# Fitting a nanobody to a restriction endonuclease S subunit

The target was a bacterial restriction endonuclease subunit S, or possibly one domain of it. In type I restriction enzymes, this subunit determines which DNA sequence is recognized.

Target sequence: GEIGELTSSKRIYLSDYVDDGIPFYRGKEISELKQKIQPKDILYISSQLYNEYKIRYGVPEINDILITAVGTLGNILVIKNKEPFYFKDGNLIWFKNIIFDSNFVAYLLEINKKGIELSAIGSSQKALTMVELKKLSFQFPSIAEQNKIASFLLLVDER

The site was a largely helical surface, formed by the target segments from Asp101 to Asn112 and from Leu136 to Asp157. The binder was a nanobody of 124 residues, numbered sequentially along the chain rather than by an antibody scheme.

Starting sequence: EVQLVESGGGLVQPGGSLRLSCAASGRTSSTAAVGWYRQAPGKGRELVAGIIVLGDRIGYADSVKGRFTISRDNAKNTLYLQMNSLRPEDTAVYYCAFIILLTGGGSFSLEDYWGQGTLVTVSS

Predicted structure:
Amino acid sequence: GEIGELTSSKRIYLSDYVDDGIPFYRGKEISELKQKIQPKDILYISSQLYNEYKIRYGVPEINDILITAVGTLGNILVIKNKEPFYFKDGNLIWFKNIIFDSNFVAYLLEINKKGIELSAIGSSQKALTMVELKKLSFQFPSIAEQNKIASFLLLVDER
Amino acid sequence: EVQLVESGGGLVQPGGSLRLSCAASGRTSSTAAVGWYRQAPGKGRELVAGIIVLGDRIGYADSVKGRFTISRDNAKNTLYLQMNSLRPEDTAVYYCAFIILLTGGGSFSLEDYWGQGTLVTVSS
């Protein structure tokens, strides 16, 4: 069955940006975070807007996955801390409510990137990428099987 | 089917070195991860060094960082563990493990394969 929900953020407009507040990440910042680079010159939205969206739509939470999807699948980031942020629609796919180990899910997405990208060739990039990711999410192994590789993921990705 | 044979264990003095080998045979083309576990008497198995094959991501347990080095020879289908500056607490049976990703039948599955182990004793 489906192991989570693939969706996107709600759009944030230029008029919604503030000088200081809740971080608002674009694909660039997600790529930097994946590489363990501290983002600089980031955008912000107000705490009021963030809290409104949290109640209405939900916001990214620990163990959700963000995926950059510009033409091809790029970075796959598992959210590891509680610090609030929101993110730009368009080029980011949000995998939430994941019922398996998120590190393992991210690993399976990593090893299947080429297959997903090839399936999306010749189509609307984000929409078809979402469809192919959804199909893959129904194919994920049981929790017991995921545990076989979880220790390796912790060993290589830890700090 | 994958068969794994460890070798290179033995008795060594503290501060000494050993190189463990794990020769793999059978179907290893879909290997997701490879690593070395150890099990000291009366303790559980612990992963001490591992490689996630995609992207060649390598990790070590804190207890062995800087002393142990994991490596692969793909042409010989062999996994190695170079163990330097050995300590009495490194005494254990060492096992290699291969984790194979199976993608047939409409779903992913993982199969783990283990060797029989090789004993390392660090004692003066």

All structures and binding outcomes described here were computed, and none was measured. At each step, a script made substitutions in the incumbent, the best binder so far, and the variant was compared with it. The starting design could not be placed on the target with confidence.

## The three CDR loops

The first step combined Ile52→Leu in CDR2 with Asp112→Tyr in CDR3, and it ranked worse. Neither the incumbent nor the variant had a reliable placement, so no contact could explain the result. The starting design was retained.

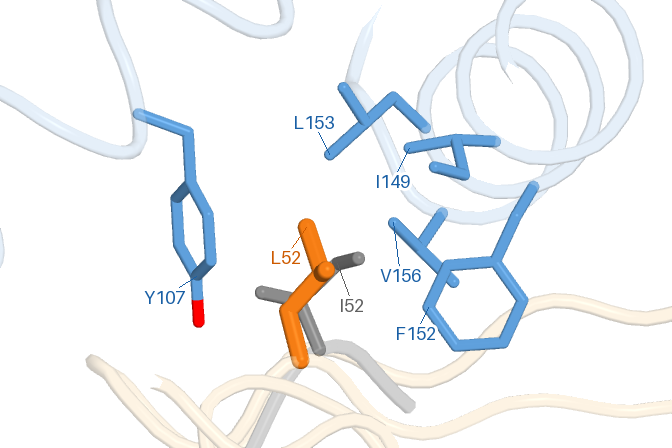
Ile52→Leu near target Tyr107, Ile149, Phe152, Leu153 and Val156, with the old side chain gray, the new one orange and target residues blue. Dashes in these pictures mark polar contacts in a single prediction; the text goes by what most predictions agree on, which may be fewer bonds.

Next came Ala32→Arg and Gly35→Ser in CDR1, together with Phe108→Ile in CDR3. This was a predicted loss, and the set was dropped. The binding position remained uncertain, and the effects of the individual substitutions could not be separated.

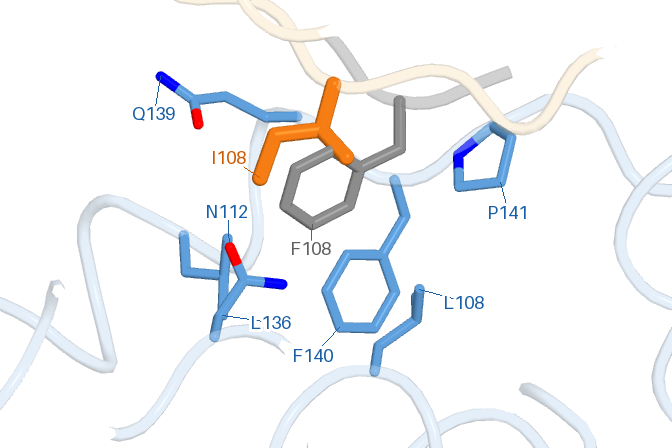
The binder's Phe108→Ile substitution near target Leu108, Asn112, Leu136, Gln139, Phe140 and Pro141.

## CDR2 and the helical face

Leu54→Pro, in CDR2, was predicted to be helpful. The nanobody now took up a defined position, with Pro54 resting against the target's Phe104 and Tyr107. Proline restricts the backbone and offers a compact ring that sits well on aromatic faces, so it may have both steadied the loop and improved its fit. This variant became the incumbent.

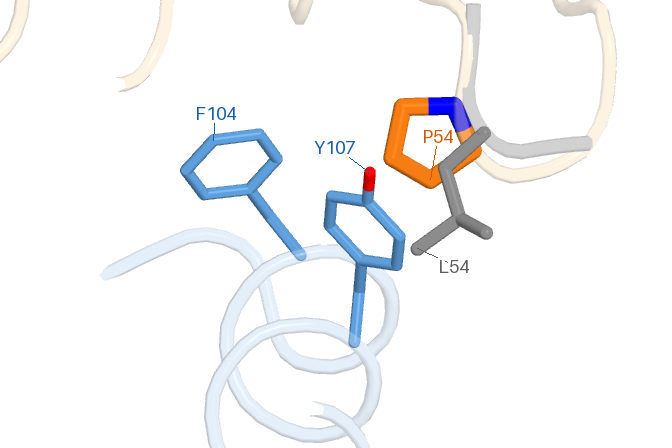
Leu54→Pro beside target Phe104 and Tyr107, with the old binder laid onto the new pose.

With Gly50→Phe, also in CDR2, predicted affinity fell sharply. The glycine had lain in glancing contact with target Phe152, Leu155 and Val156, whereas the variant could no longer be docked convincingly. Although these neighbors were hydrophobic, there was probably no room among them for an added ring. Gly50 stayed.

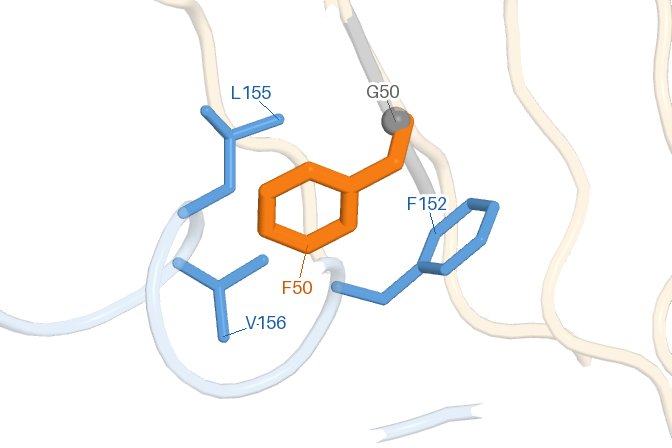
Gly50→Phe near target Phe152, Leu155 and Val156, with the variant laid onto the earlier design's pose.

The following step paired Ile52→Phe in CDR2 with Gly104→Arg in CDR3, and it ranked better. Ile52 had rested on target Phe152, Leu153 and Val156. The phenylalanine kept Leu153 and Val156 but exchanged Phe152 for Phe104 and Ile149, bridging both segments of the site. Binder position 104 made no persistent contact before or after. Elsewhere, the binder's Phe108 gained target Gln139, while its Ala32 lost target Phe104.

The ring's wider reach was a plausible cause, though the pairing left the credit uncertain. Both substitutions were carried forward.

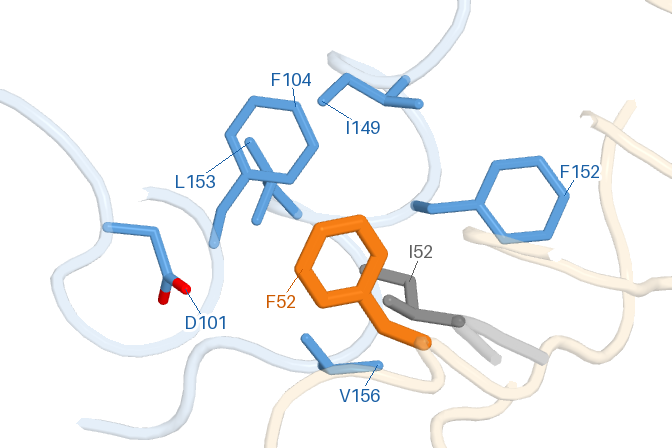
Ile52→Phe among target Asp101, Phe104, Ile149, Phe152, Leu153 and Val156.

## CDR1 and CDR3 around target Tyr107

Ala32→Ile, in CDR1, gave a predicted gain. Alanine had only grazed target Tyr107, but isoleucine lay against both Tyr107 and Phe104. A backbone hydrogen bond from binder Thr31 to Tyr107 was lost, which suggested that covering the aromatic pair with a larger nonpolar side chain outweighed that bond. Ile32 joined the incumbent.

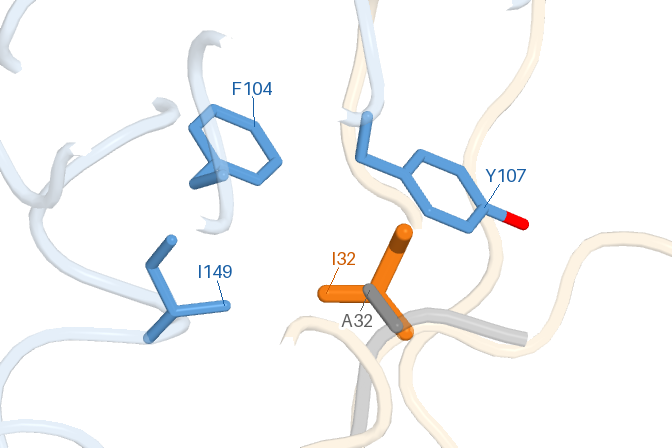
Ala32→Ile near target Phe104, Tyr107 and Ile149.

Predicted affinity fell with Ile100→Arg in CDR3. Neither side chain engaged the target consistently. The binder's Glu111 no longer lay close to target Glu145, but separating like charges should ordinarily help, so the contacts did not account for the loss. Ile100 was kept.

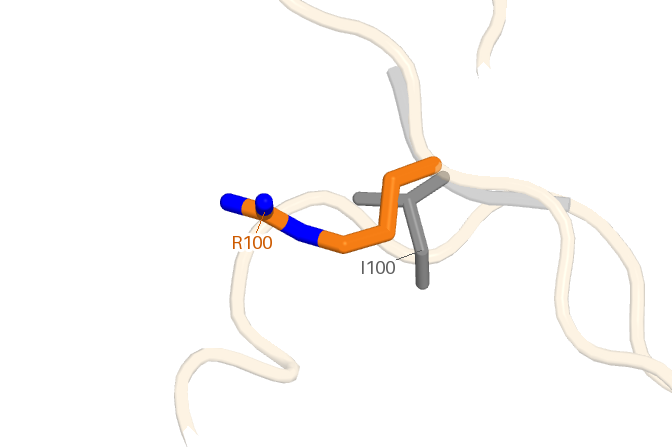
Ile100→Arg, with no target residue close enough to be drawn.

Ser30→Pro in CDR1 was then combined with Leu101→Arg and Asp112→Asn in CDR3. The variant ranked far worse and was discarded. In the incumbent, Ser30 had brushed target Tyr107, Asp112 had brushed target Lys148, and Leu101 had nestled against target Tyr107 and Leu108. Afterward, the model found no dependable binding position. Placing a charge on that nonpolar patch was a likely problem, although the other substitutions could also have contributed.

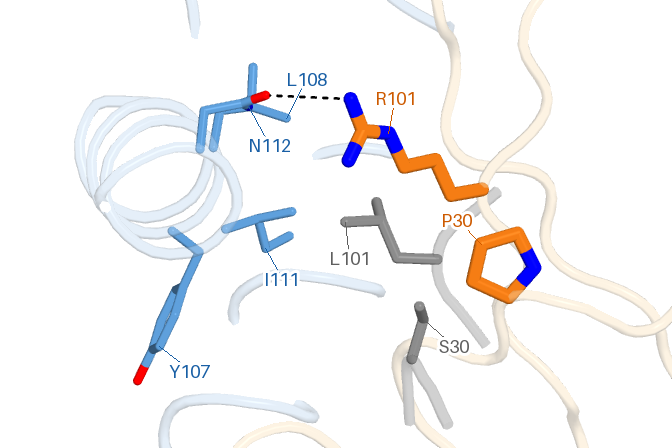
Leu101→Arg and Ser30→Pro, shown with target Tyr107, Leu108, Ile111 and Asn112.

## The edges of the site

Arg57→Lys and Gly59→Ile, both in CDR2, together produced a large predicted loss. Arg57 had formed a salt bridge with target Asp101 and leaned on Asn103 and Val156, while Gly59 had lightly touched Leu155 and Val156. The variant had no well-defined placement. Lysine preserves the charge but lacks arginine's broad hydrogen-bonding group, and isoleucine may have crowded the helix. Either could have been responsible, and neither was retained.

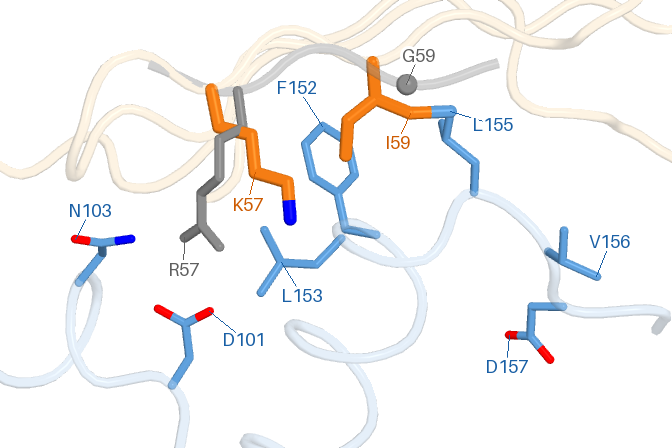
Arg57→Lys and Gly59→Ile near target Asp101, Asn103, Phe152, Leu155, Val156 and Asp157.

Thr31→Ile, in CDR1, was predicted to be harmful. Both side chains merely skimmed target Tyr107. Farther away, binder Phe108 picked up target Asn112, and binder Glu111 lost its proximity to target Glu145. These shifts offered no clear explanation, and the incumbent stood.

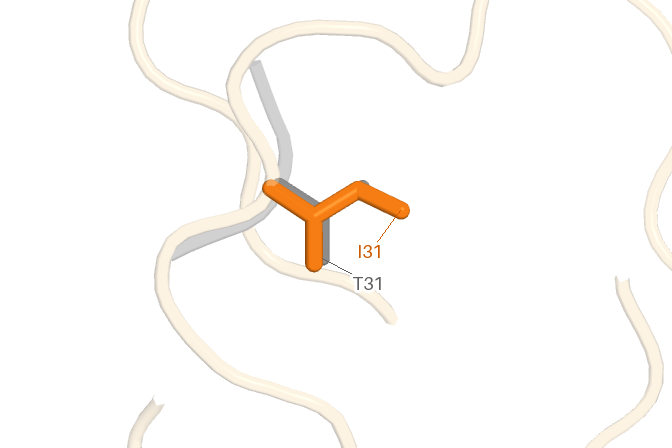
Thr31→Ile, with no target residue near enough to appear.

## Around target Phe152

After Gly35→Trp in CDR1, the design ranked far worse. Glycine had made only marginal contact with target Phe152, whereas tryptophan pressed against Phe152 and Ile149. Binder Phe52 also gained Phe152, and binder Val53 gained target Tyr107. However, the binder's Ala33 and Tyr37 both lost Phe152, and Phe52 lost target Val156. The bulky ring appeared to make its own contacts by displacing an existing close fit. Gly35 remained.

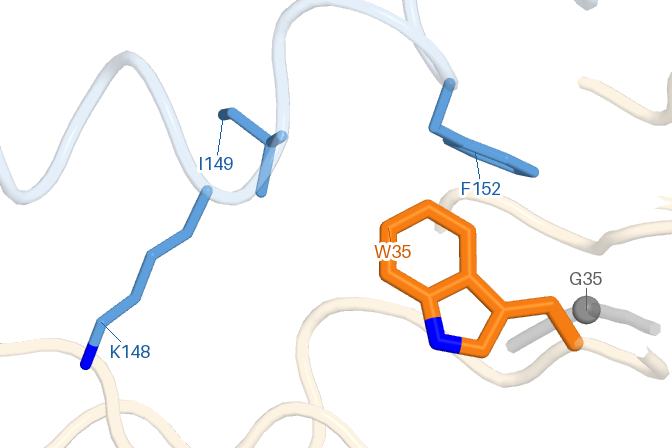
Gly35→Trp beside target Lys148, Ile149 and Phe152.

Thr31→Ile returned in the next step, accompanied by Ile51→Phe in CDR2 and Leu102→Gly in CDR3, and predicted affinity rose. Position 31 still skimmed target Tyr107, position 51 still grazed target Phe152, and position 102 still had no stable partner. The new contact lay elsewhere, between binder Leu110 and target Phe104, hinting at an indirect adjustment of CDR3.

Since Thr31→Ile alone had ranked worse, the gain probably depended on one or both of its companions. All three entered the incumbent.

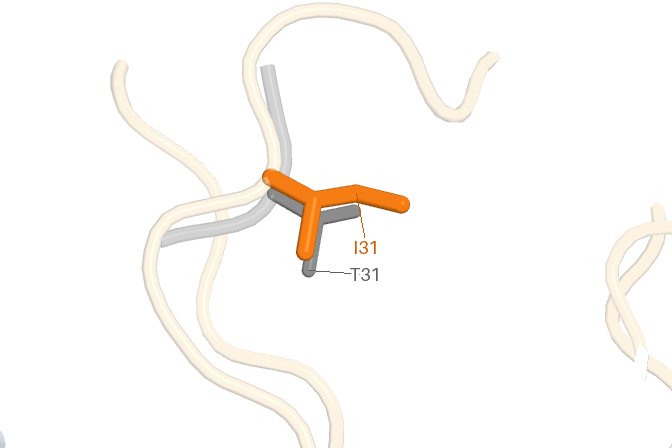
Thr31→Ile from the combined step, with no target residue within drawing range.

Val34→Met in CDR1 with Ile99→Trp in CDR3 ranked worse. Methionine, like valine, hardly reached target Phe152, and tryptophan met the same Ile149 and Phe152 as isoleucine had. Binder Phe108 exchanged target Ile111 for Phe140, while binder Leu110 and Glu111 both drew away from target Glu145. The extra bulk may have shifted CDR3 without finding new partners of its own. The pair was rejected.

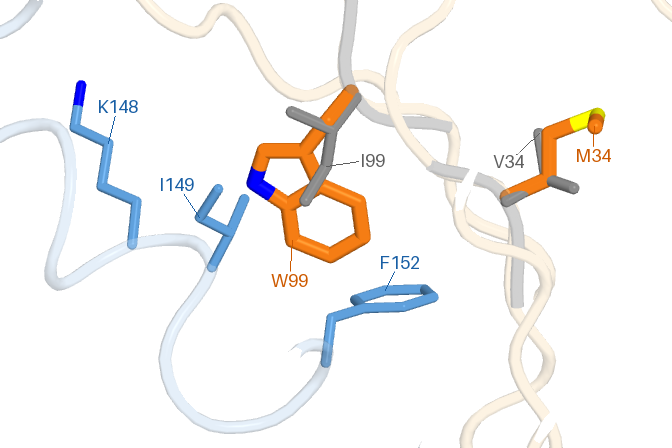
Ile99→Trp and Val34→Met near target Lys148, Ile149 and Phe152.

## The CDR3 and CDR2 contact surfaces

Ile100→Arg was tried again on the updated incumbent and was predicted to be harmless, ranking about the same. Position 100 again had no lasting contact. Binder Val53 gained target Tyr107, Leu110 lost target Phe104, and Glu111 again moved from target Glu145. The substitution's effect seemed to depend on the surrounding sequence, but it offered no advantage in either setting and was not adopted.

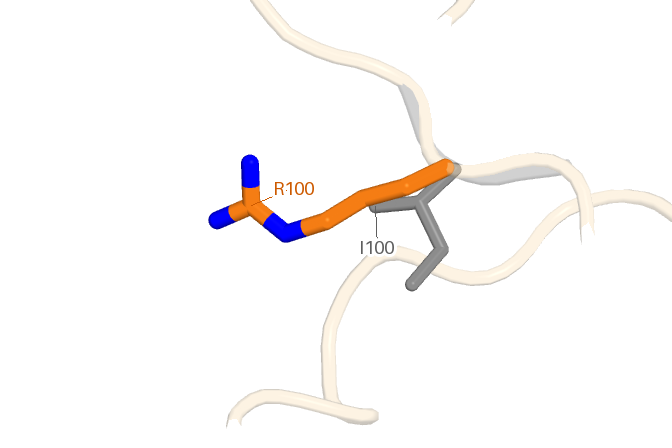
Ile100→Arg in the updated incumbent, with no target residue close enough to show.

Phe52→Val, in CDR2, brought a predicted loss. Phenylalanine had spanned target Phe104, Ile149, Leu153 and Val156, whereas valine reached only Phe152 and Val156. Binder Leu110 also lost its packing against target Glu145. This single substitution supported the inference that position 52 benefited from a side chain large enough to bridge the site. Phe52 was kept.

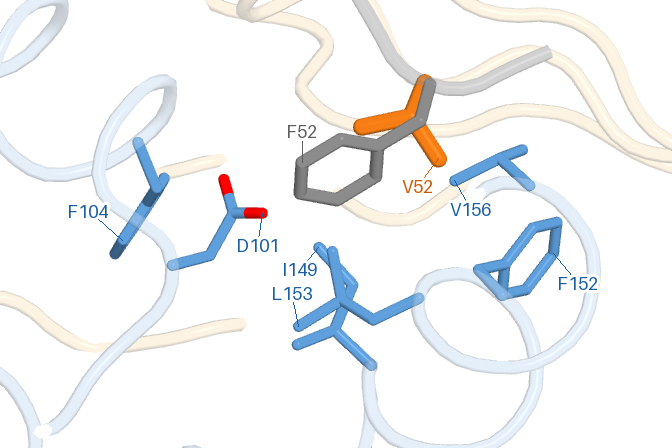
Phe52→Val among target Asp101, Phe104, Ile149, Phe152, Leu153 and Val156.

## The resulting interface

The best design carried Thr31→Ile, Ala32→Ile, Ile51→Phe, Ile52→Phe, Leu54→Pro, Leu102→Gly and Gly104→Arg. It ranked far better than the start, and its predicted interface was moderately confident.

Final sequence: EVQLVESGGGLVQPGGSLRLSCAASGRTSSIIAVGWYRQAPGKGRELVAGFFVPGDRIGYADSVKGRFTISRDNAKNTLYLQMNSLRPEDTAVYYCAFIILGTRGGSFSLEDYWGQGTLVTVSS

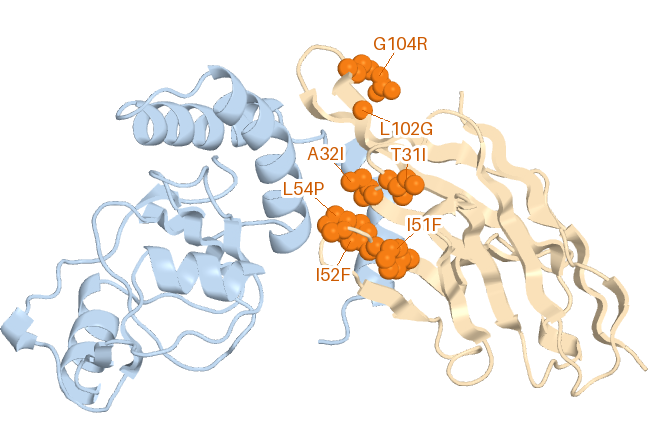
The final complex, with the target pale blue, the binder pale orange and side chains that differ from the start shown as orange spheres.

The predictions favored nonpolar cover for the target's Phe104 and Tyr107, supplied by a compact proline at binder position 54 and an isoleucine at 32, with Leu101 extending it to target Leu108. They also favored a large aromatic at binder position 52, linking target Phe104 to Ile149, Leu153 and Val156. Binder Ala33, Ile99 and the framework residues Tyr37 and Leu47 surrounded target Phe152.

Polar contacts bordered this core. Binder Arg57 formed salt bridges with target Asp101 and Asp157, and binder Arg104, initially without a partner, paired with Glu145 in the final model. Binder Phe108 lay against target Leu108, Ile111 and Pro141 and made a backbone hydrogen bond with Gln139, while Leu110 added packing and backbone hydrogen bonds to target Glu145 and Lys148. Binder Glu111 remained near the like-charged Glu145, an untested position.

The predictions most clearly disfavored bulky rings in place of the binder's Gly35 and Gly50, and they also penalized shrinking Phe52 to valine. Less certainly, because the evidence came from combined substitutions, they favored keeping Arg57, Gly59 and Ile99 and avoiding a charge at binder position 101.